# Mutating a minibinder against cytochrome c556

A leucine sits among lysines on one helix of cytochrome c556 from Thiotrichaceae, a greasy side chain in charged surroundings. A 68-residue minibinder is modelled against this patch. Every structure and outcome here comes from prediction, and none from measurement.

Target sequence: MKLSRILLTIALTSAVAFTATAHGDKKDKSPEGQAAKYRHNVFGMIGYHFGPMGDMIKGKSDYNKDTFSKNADALASLAVLAQNGFEVEGTVKGSRAKKKIWEEKDKFDAGIKMFADNTAALATQAKSGDMAAIKPAFLKVADDCKQCHKSYRAKKK

Starting binder: KKKKSVSDLTDSEFNVALDIIMYAGDDEDDAEELLKFIKNPKQRKIIEKFLNDDDFDELIDELASLFQ

Here is the predicted structure of the unmutated complex.
């Protein structure tokens, strides 16, 4: 009931985002290594835009329509670009991408397209400024992140 | 029987759902850490289902029950 019981989760979410910048993909100039670096960077940028939007939605920071909408537009663009990082088959040392991505590539592609579609829908709702429409759209994008990470991202060590 | 939707959640229920999803989406190890702070067995079981289920829409009614 109280937000204090969940306060710790918000802080952990921010800290985890920074630890994801570890240098697992540096030095590898192979196509697989470059793709892994691309994925690391694009999802880092996605997190950079997504986190502040969540803070505004939850009342952790003041809501600003222009700022929220600019982040939503960037997020939608980055979601489309994220697909490029999985065109080269395979994973490398330091990458958290599971081999399962390419074993069921059609299902993975459908999921990442859904993420792109849902971020586009969120960007549309963000321009309205209607929180009753924005909140469900944002939650749906957040759920896309969870589902994809649960299925295709290796646990951190 | 009326299916609840995200729009039926109170602000508090929505924020809890969003926190759980964002926490789990950011790192699944941190989702297990979140569960350590939920001591009510009924609430814990509902949230575990929510974290492990592919379709949170089916769990909205159960999630809403956490705050009744």
């Amino acid at each position: 009931m109280k937000l204090s019981r969940i306060l710790l989760t918000i802080a952990l979410t921010s800290a985890v985002a920074f630890t994801a910048t570890a240098h697992g993909d540096k030095k590898d100039k192979s196509p697989e290594g470059q793709a892994a670096k691309y994925r690391h960077n694009v999802f880092g940028m996605i997190g950079y835009h997504f986190g502040p939007m969540g803070d505004m939605i939850k009342g952790k920071s003041d809501y600003n329509k222009d700022t929220f909408s600019k982040n939503a537009d960037a997020l939608a663009s980055l979601a489309v670009l994220a697909q490029n990082g999985f065109e080269v088959e395979g994973t490398v040392k330091g990458s958290r991408a599971k081999k399962k991505i390419w074993e069921e590539k059609d299902k993975f592609d459908a999921g990442i397209k859904m993420f792109a579609d849902n971020t586009a829908a969120l960007a549309t709702q963000a321009k309205s400024g209607d929180m009753a429409a924005i909140k469900p759209a944002f939650l749906k994008v957040a759920d896309d992140c969870k589902q994809c990470h649960k299925s295709y991202r290796a646990k951190k060590k | 029987k009326k299916k609840k939707s995200v729009s039926d959640l109170t602000d508090s229920e929505f924020n809890v759902a969003l926190d759980i999803i964002m926490y789990a989406g950011d790192d699944e190890d941190d989702a297990e850490e979140l569960l350590k702070f939920i001591k009510n067995p009924k609430q814990r079981k509902i949230i575990e289902k929510f974290l492990n289920d592919d379709d949170f829409d089916e769990l909205i009614d159960e999630l809403a029950s956490l705050f009744q």

That leucine is the target's Leu139. The binder's first helix lies across it and reaches the target's Phe50, Ile57 and Phe138, while binder Asp11 and Asp19 form salt bridges with target Lys135 and Lys58. Each variant is made from the running best and compared with it.

## Phe14Tyr, Leu18Phe and Phe56Tyr

With Phe14Tyr, Leu18Phe and Phe56Tyr, computed binding goes up sharply. On binder helix 1, Tyr14 keeps the old ring's contacts with target Ile57, Lys135 and Leu139 and adds a hydrogen bond to the Lys135 backbone. Phe18 touches target Lys58, Phe138 and Leu139 as the leucine did, but also reaches Phe50 and Ala142. On helix 4, Tyr56 adds target Lys140 to its contacts with Leu139 and Asp143.

The binder shifts, and its Asp26 trades a backbone hydrogen bond to target Arg153 for a salt bridge. The larger side chains probably fill the site better, though none can be credited alone. This variant becomes the running best.

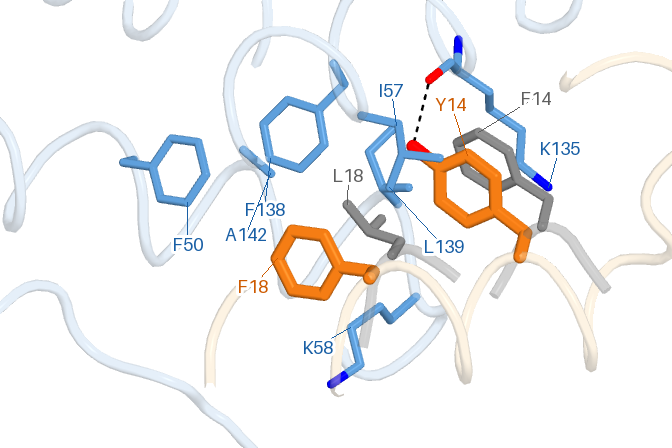
Leu18Phe and Phe14Tyr near target Phe50, Lys135 and Leu139, with old side chains gray, new ones orange and target residues blue. Here and below, any dashes link polar atoms that lie close in one sampled model; only those that persist from model to model count as bonds in the text.

## Tyr14Arg and Glu28Arg

Tyr14Arg with Glu28Arg is predicted to be very damaging, and the binder can no longer be placed reliably. Tyr14 had rested against target Ile57, Lys135 and Leu139, and Glu28, on helix 2, had paired with target Lys150 and Lys155. Both arginines bring positive charge toward lysines, so repulsion is a plausible cause.

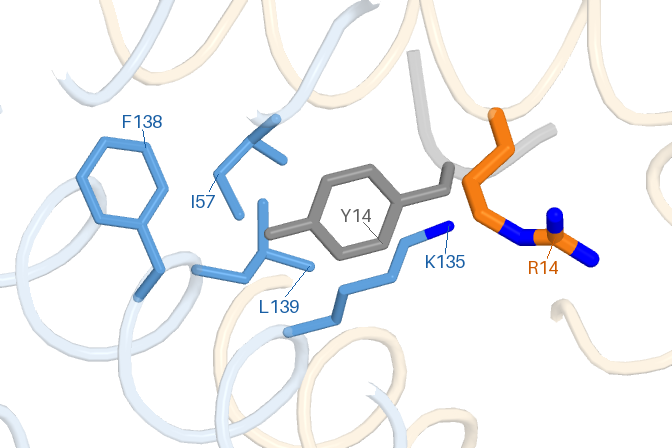
Tyr14Arg overlaid on the earlier pose, beside target Ile57, Lys135 and Leu139.

## Tyr14Trp and Ile21Met

The variant carrying Tyr14Trp and Ile21Met is far inferior by the score, and its position on the target is uncertain. Tryptophan may be too bulky for the tyrosine's place. Alternatively, flexible methionine may be a poor substitute for the branched Ile21, which sat against target Leu139, Ala142, Asp143 and Lys146.

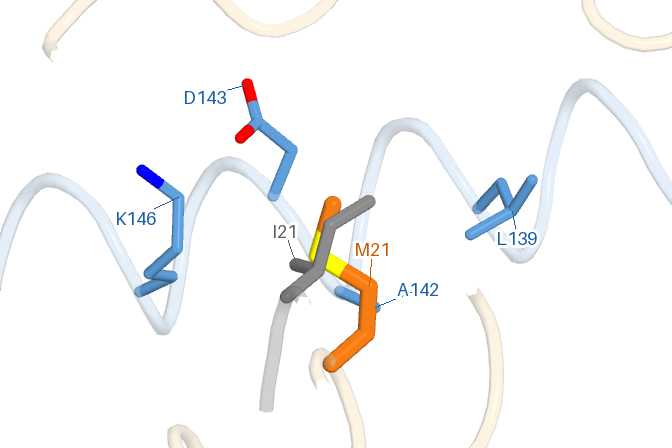
Ile21Met with target Leu139, Ala142, Asp143 and Lys146.

## Val16Gln and Phe50Ile

Computed binding drops steeply with Val16Gln and Phe50Ile. Binder position 16 has no stable target contact in either form. On helix 3, the binder's Phe50 lay against target Lys146, whereas Ile50 makes a backbone hydrogen bond to it. Binder Asp54 also loses its salt bridge to that lysine, and Tyr56 leaves target Leu139, suggesting that the ring helps organize its neighbours.

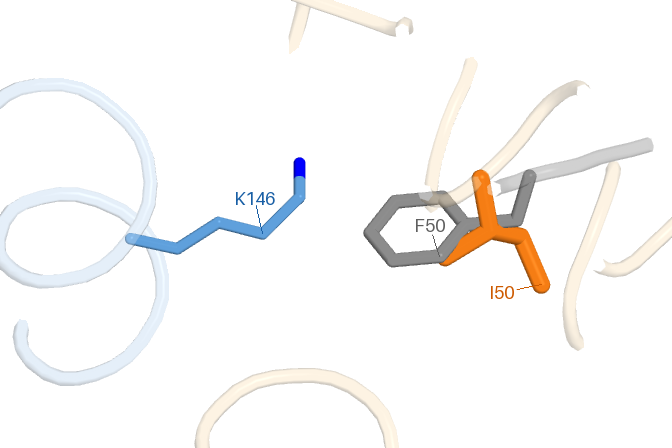
The binder's Phe50Ile beside target Lys146.

## Ser7Ala, Asp30Glu and Ile60Glu

Together, Ser7Ala, Asp30Glu and Ile60Glu are far inferior by the score, and no dependable complex emerges. Neither Ser7 nor Asp30 had a lasting target contact, and Ile60 only grazed target Leu139, so the interface explains little. A charge at position 60 might disturb the packing of binder helix 4.

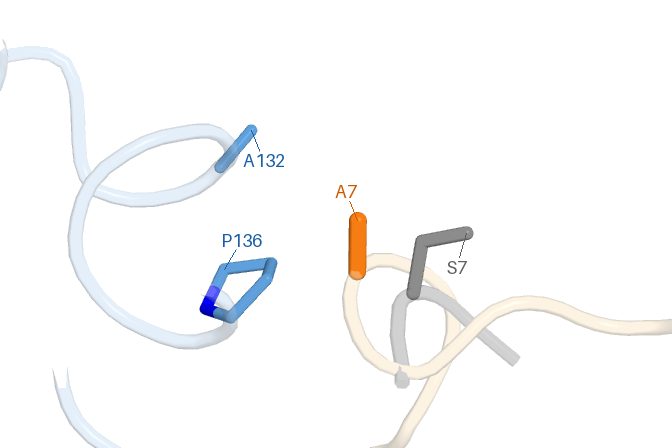
Ser7Ala near target Ala132 and Pro136.

## Tyr56Met and Phe67Tyr

Tyr56Met and Phe67Tyr are predicted to be tolerated, with essentially no change. Met56 keeps the tyrosine's contacts with target Leu139 and Asp143 but gives up Lys140, while position 67 stays off the interface. A ring therefore seems optional at 56. The running best stays as it is.

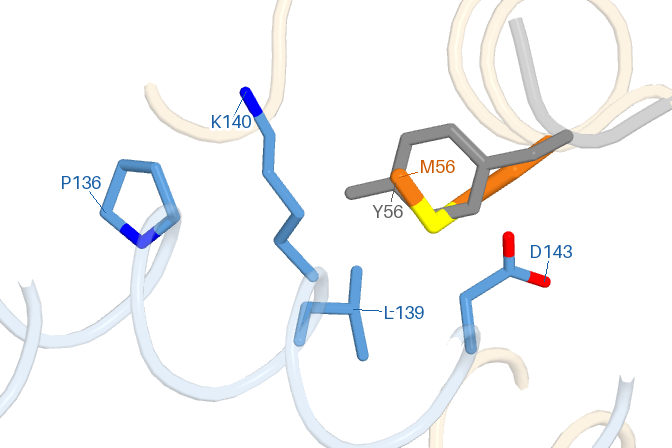
Tyr56Met with target Pro136, Leu139, Lys140 and Asp143.

## Ala17Leu and Phe50Tyr

The combination of Ala17Leu and Phe50Tyr is superior by the score. On helix 1, Ala17 hardly reached target Leu139, and the longer leucine now settles against it. Binder Tyr50 preserves the ring's contact with target Lys146 and adds a hydrogen bond to Asp143, whose carboxylate is a natural partner for a hydroxyl. Binder Met22 also gains target Cys145, and Asp54 adds contacts with Gln147 and Lys150. Either mutation could be responsible, and both are carried forward.

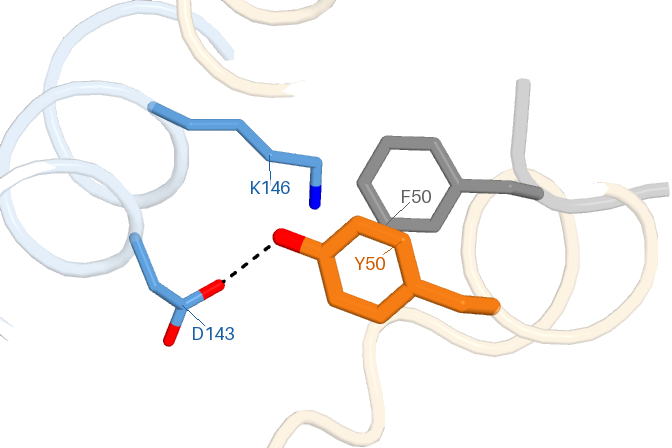
The binder's Phe50Tyr with target Asp143 and Lys146.

## Asp26Pro and Leu51Gln

Asp26Pro plus Leu51Gln sends computed binding far down, leaving no trustworthy pose. Asp26, at the end of helix 1, had formed a salt bridge with target Arg153. Proline removes that charge and restricts the backbone. Leu51 only brushed target Lys150, but a polar replacement could unsettle helix 3.

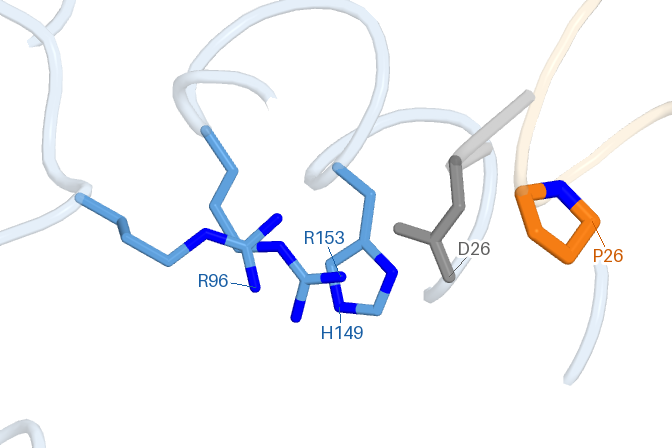
Asp26Pro overlaid on the earlier pose, near target Arg96, His149 and Arg153.

## Lys1Gly and Lys4Phe

Lys1Gly and Lys4Phe are predicted to be advantageous. Both lie in the binder's opening loop, and neither position holds on to the target before or after. Nearby Ser7 gains contact with target Lys135, while Tyr56 loses a hydrogen bond to the target's Lys140 backbone. The contacts offer no clear explanation, although shedding positive charge may suit this lysine-rich surface. Both mutations join the running best.

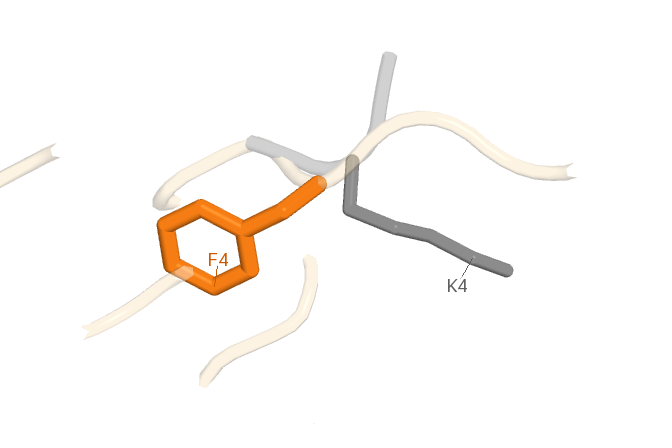
Lys4Phe, with no target residue close enough to draw.

## Ser5Thr, Ser7Ala and Ile60Glu

Computed binding falls a long way with Ser5Thr, Ser7Ala and Ile60Glu. Position 5 still skims target Ala132 and Pro136, and Ala7 keeps Ala132 while exchanging Lys135 for Pro136. Glu60 gains only a faint touch on Pro136. These changes are small for such a loss, which may instead arise within the binder.

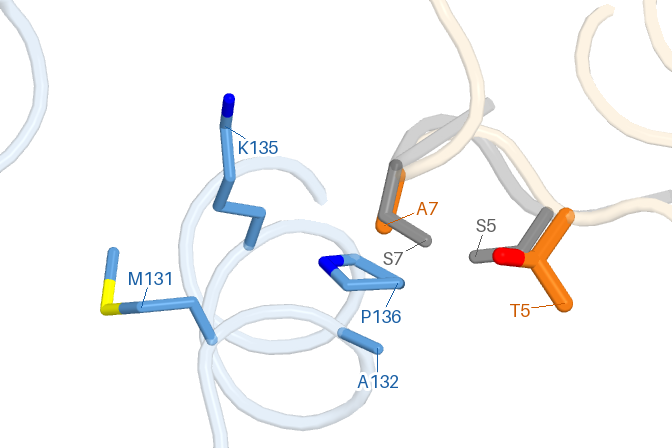
Ser7Ala and Ser5Thr near target Ala132, Lys135 and Pro136.

## Ser5Thr and Leu63Val

Pairing Ser5Thr with Leu63Val is predicted to be strongly damaging. Thr5 loses the serine's light contact with target Ala132 and Pro136, and position 63 remains off the interface. The binder moves: its Phe18 gains target Gly54 and Ile57, but Ser7 leaves Ala132 and Lys135, and Asn15 loses its hydrogen bond to the Lys58 backbone. Valine, smaller and less suited to helices than leucine, may weaken helix 4.

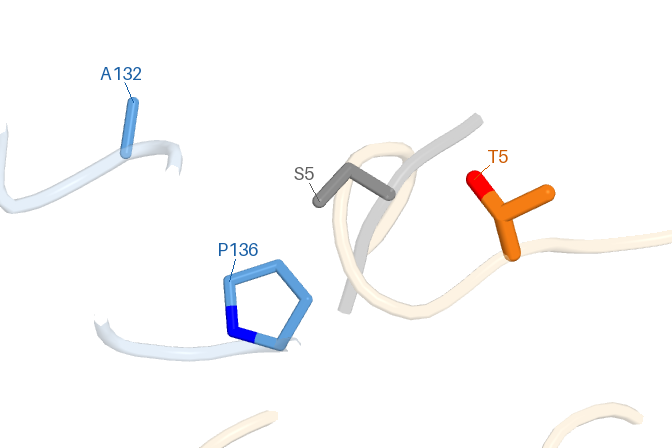
Ser5Thr beside target Ala132 and Pro136.

## Tyr14Ala and Asp54Tyr

Tyr14Ala and Asp54Tyr give a variant that is much inferior by the score and has no well-defined placement. Alanine lacks the ring that covered target Ile57, Lys135 and Leu139. Asp54, in the loop before helix 4, had formed salt bridges with target Lys146 and Lys150, which neutral tyrosine cannot do. Either loss might be enough.

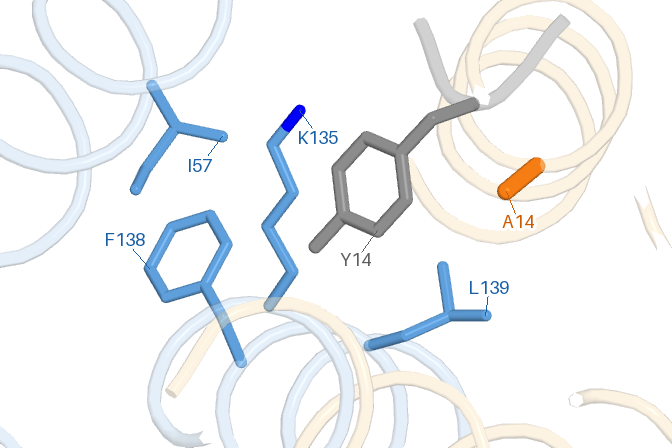
Tyr14Ala overlaid on the earlier pose, with target Ile57, Lys135 and Leu139.

## Ser7Ala, Val16Thr and Leu63Val

With Ser7Ala, Val16Thr and Leu63Val, computed binding goes down heavily. Ser7 had rested on target Ala132 and Lys135, whereas alanine only grazes Ala132 and Pro136. Positions 16 and 63 still make no lasting target contact, yet binder Ile21 loses target Lys146 and Met22 loses Cys145. Altered packing inside the binder may be spreading to the interface.

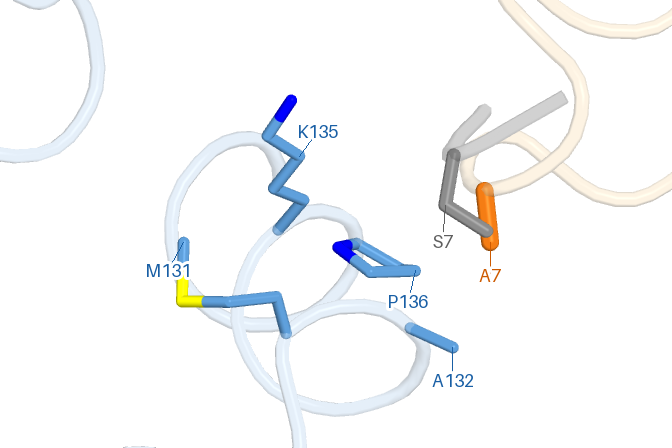
Ser7Ala with target Met131, Ala132, Lys135 and Pro136.

## Ser5Leu, Asn15Ala and Tyr50Asn

Ser5Leu, Asn15Ala and Tyr50Asn are predicted to be severely damaging as a set, and the modelled complex becomes unreliable. Ser5 was peripheral, but Asn15 had leaned on target Lys58 and hydrogen-bonded to its backbone, and alanine has no polar side chain to offer. Asn50 is probably too short to reproduce the tyrosine's contacts with target Asp143 and Lys146.

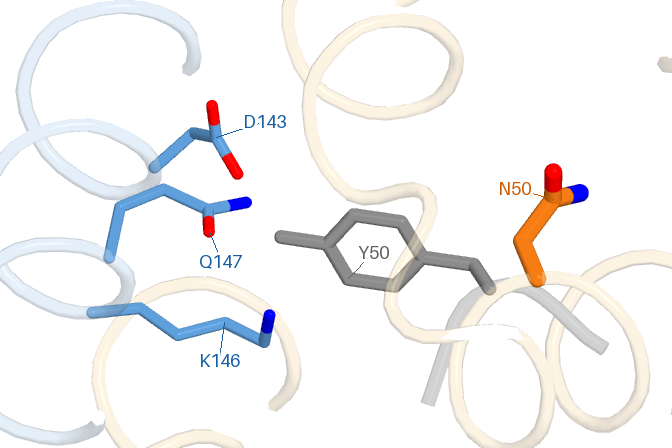
Tyr50Asn overlaid on the earlier pose, near target Asp143, Lys146 and Gln147.

## Glu28Val and Ile60Glu

Glu28Val with Ile60Glu is far inferior by the score. Val28 gives up the salt bridge to target Lys150, Glu60 finds no steady partner on the target, and binder Ser7 loses Lys135. The binder's net charge is unchanged, which suggests that it matters where the acidic residues sit.

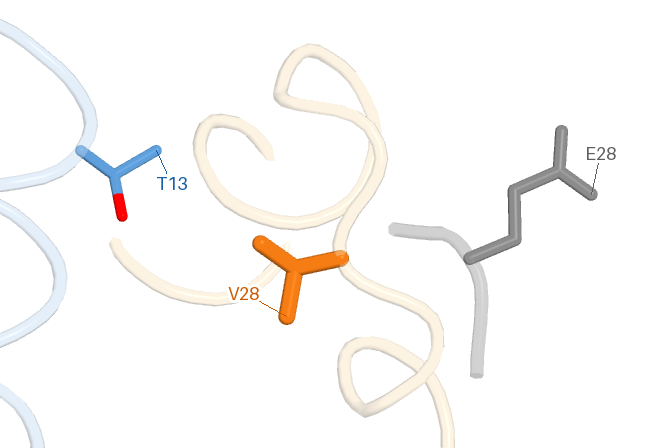
Glu28Val near target Thr13, with the old binder overlaid on the new pose.

## Thr10Ser and Ile60Glu

Thr10Ser and Ile60Glu bring a large fall in computed binding. Neither position engages the target before or after, though binder Ser7 again loses target Lys135. Every variant containing Ile60Glu fares much worse, here alongside only a mild loop mutation. Ile60 thus probably supports the binder's fold, although it is never mutated alone.

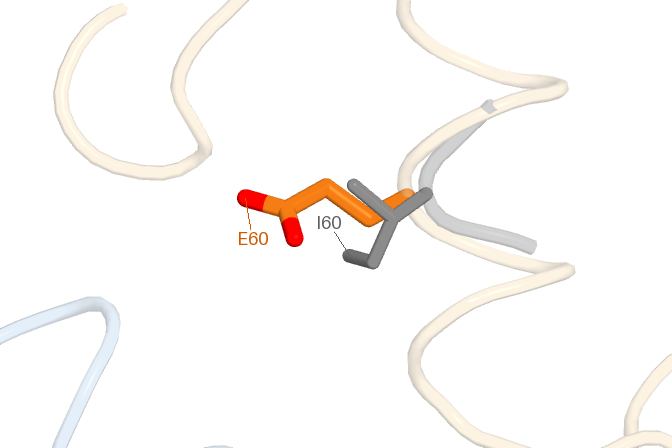
Ile60Glu, with no target residue near enough to show.

## Asn15Tyr and Asp54Phe

The Asn15Tyr and Asp54Phe pair is predicted to be highly damaging, with no convincing arrangement on the target. Tyrosine may crowd the spot where Asn15 bonded to the target's Lys58 backbone, and phenylalanine cannot replace the salt bridges from Asp54 to target Lys146 and Lys150. Both aromatic replacements of Asp54 accompany large losses, consistent with a need for its charge.

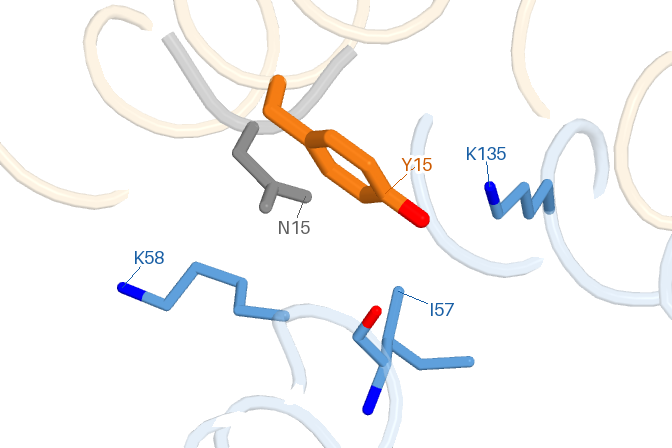
Asn15Tyr overlaid on the earlier pose, beside target Ile57, Lys58 and Lys135.

## The resulting design

The overall best carries Lys1Gly, Lys4Phe, Phe14Tyr, Ala17Leu, Leu18Phe, Phe50Tyr and Phe56Tyr. It is far superior to the start by the score, and its interface is predicted with confidence.

Final binder: GKKFSVSDLTDSEYNVLFDIIMYAGDDEDDAEELLKFIKNPKQRKIIEKYLNDDDYDELIDELASLFQ

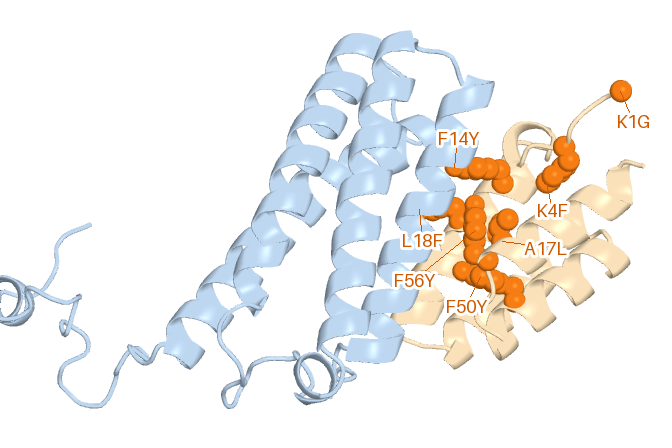
The final complex, with the target pale blue, the binder pale orange and side chains that differ from the start as orange spheres.

## What this target wants

The predictions favor close hydrophobic packing around the target's Leu139, extending toward its Phe50 and Ala142. Binder helix 1 supplies this with aromatic Tyr14 and Phe18 and aliphatic Leu17, Ile21 and Met22, helped by tyrosine or methionine at 56. Tyrosine appears to suit binder positions 14 and 50, where it combines ring packing with hydrogen bonds to the target's Lys135 backbone and Asp143, respectively.

Around that centre, the predictions favor acidic side chains facing basic ones: binder Asp11 with target Lys135, Asp19 with Lys58, Asp26 with Arg153, Glu28 with Lys150, and Asp54 with Lys146 and Lys150. They also favor keeping the binder's small polar Ser7 and Asn15, and an opening loop with fewer lysines.

Since the mutations come in groups, the cautions are inferences. The predictions argue against arginine, tryptophan or alanine at binder position 14, losing the ring at 50, and removing the acids at 26, 28 or 54. They also disfavor making Val16 polar, charging Ile60 or shortening Leu63, even though these binder residues have little or no contact with the target.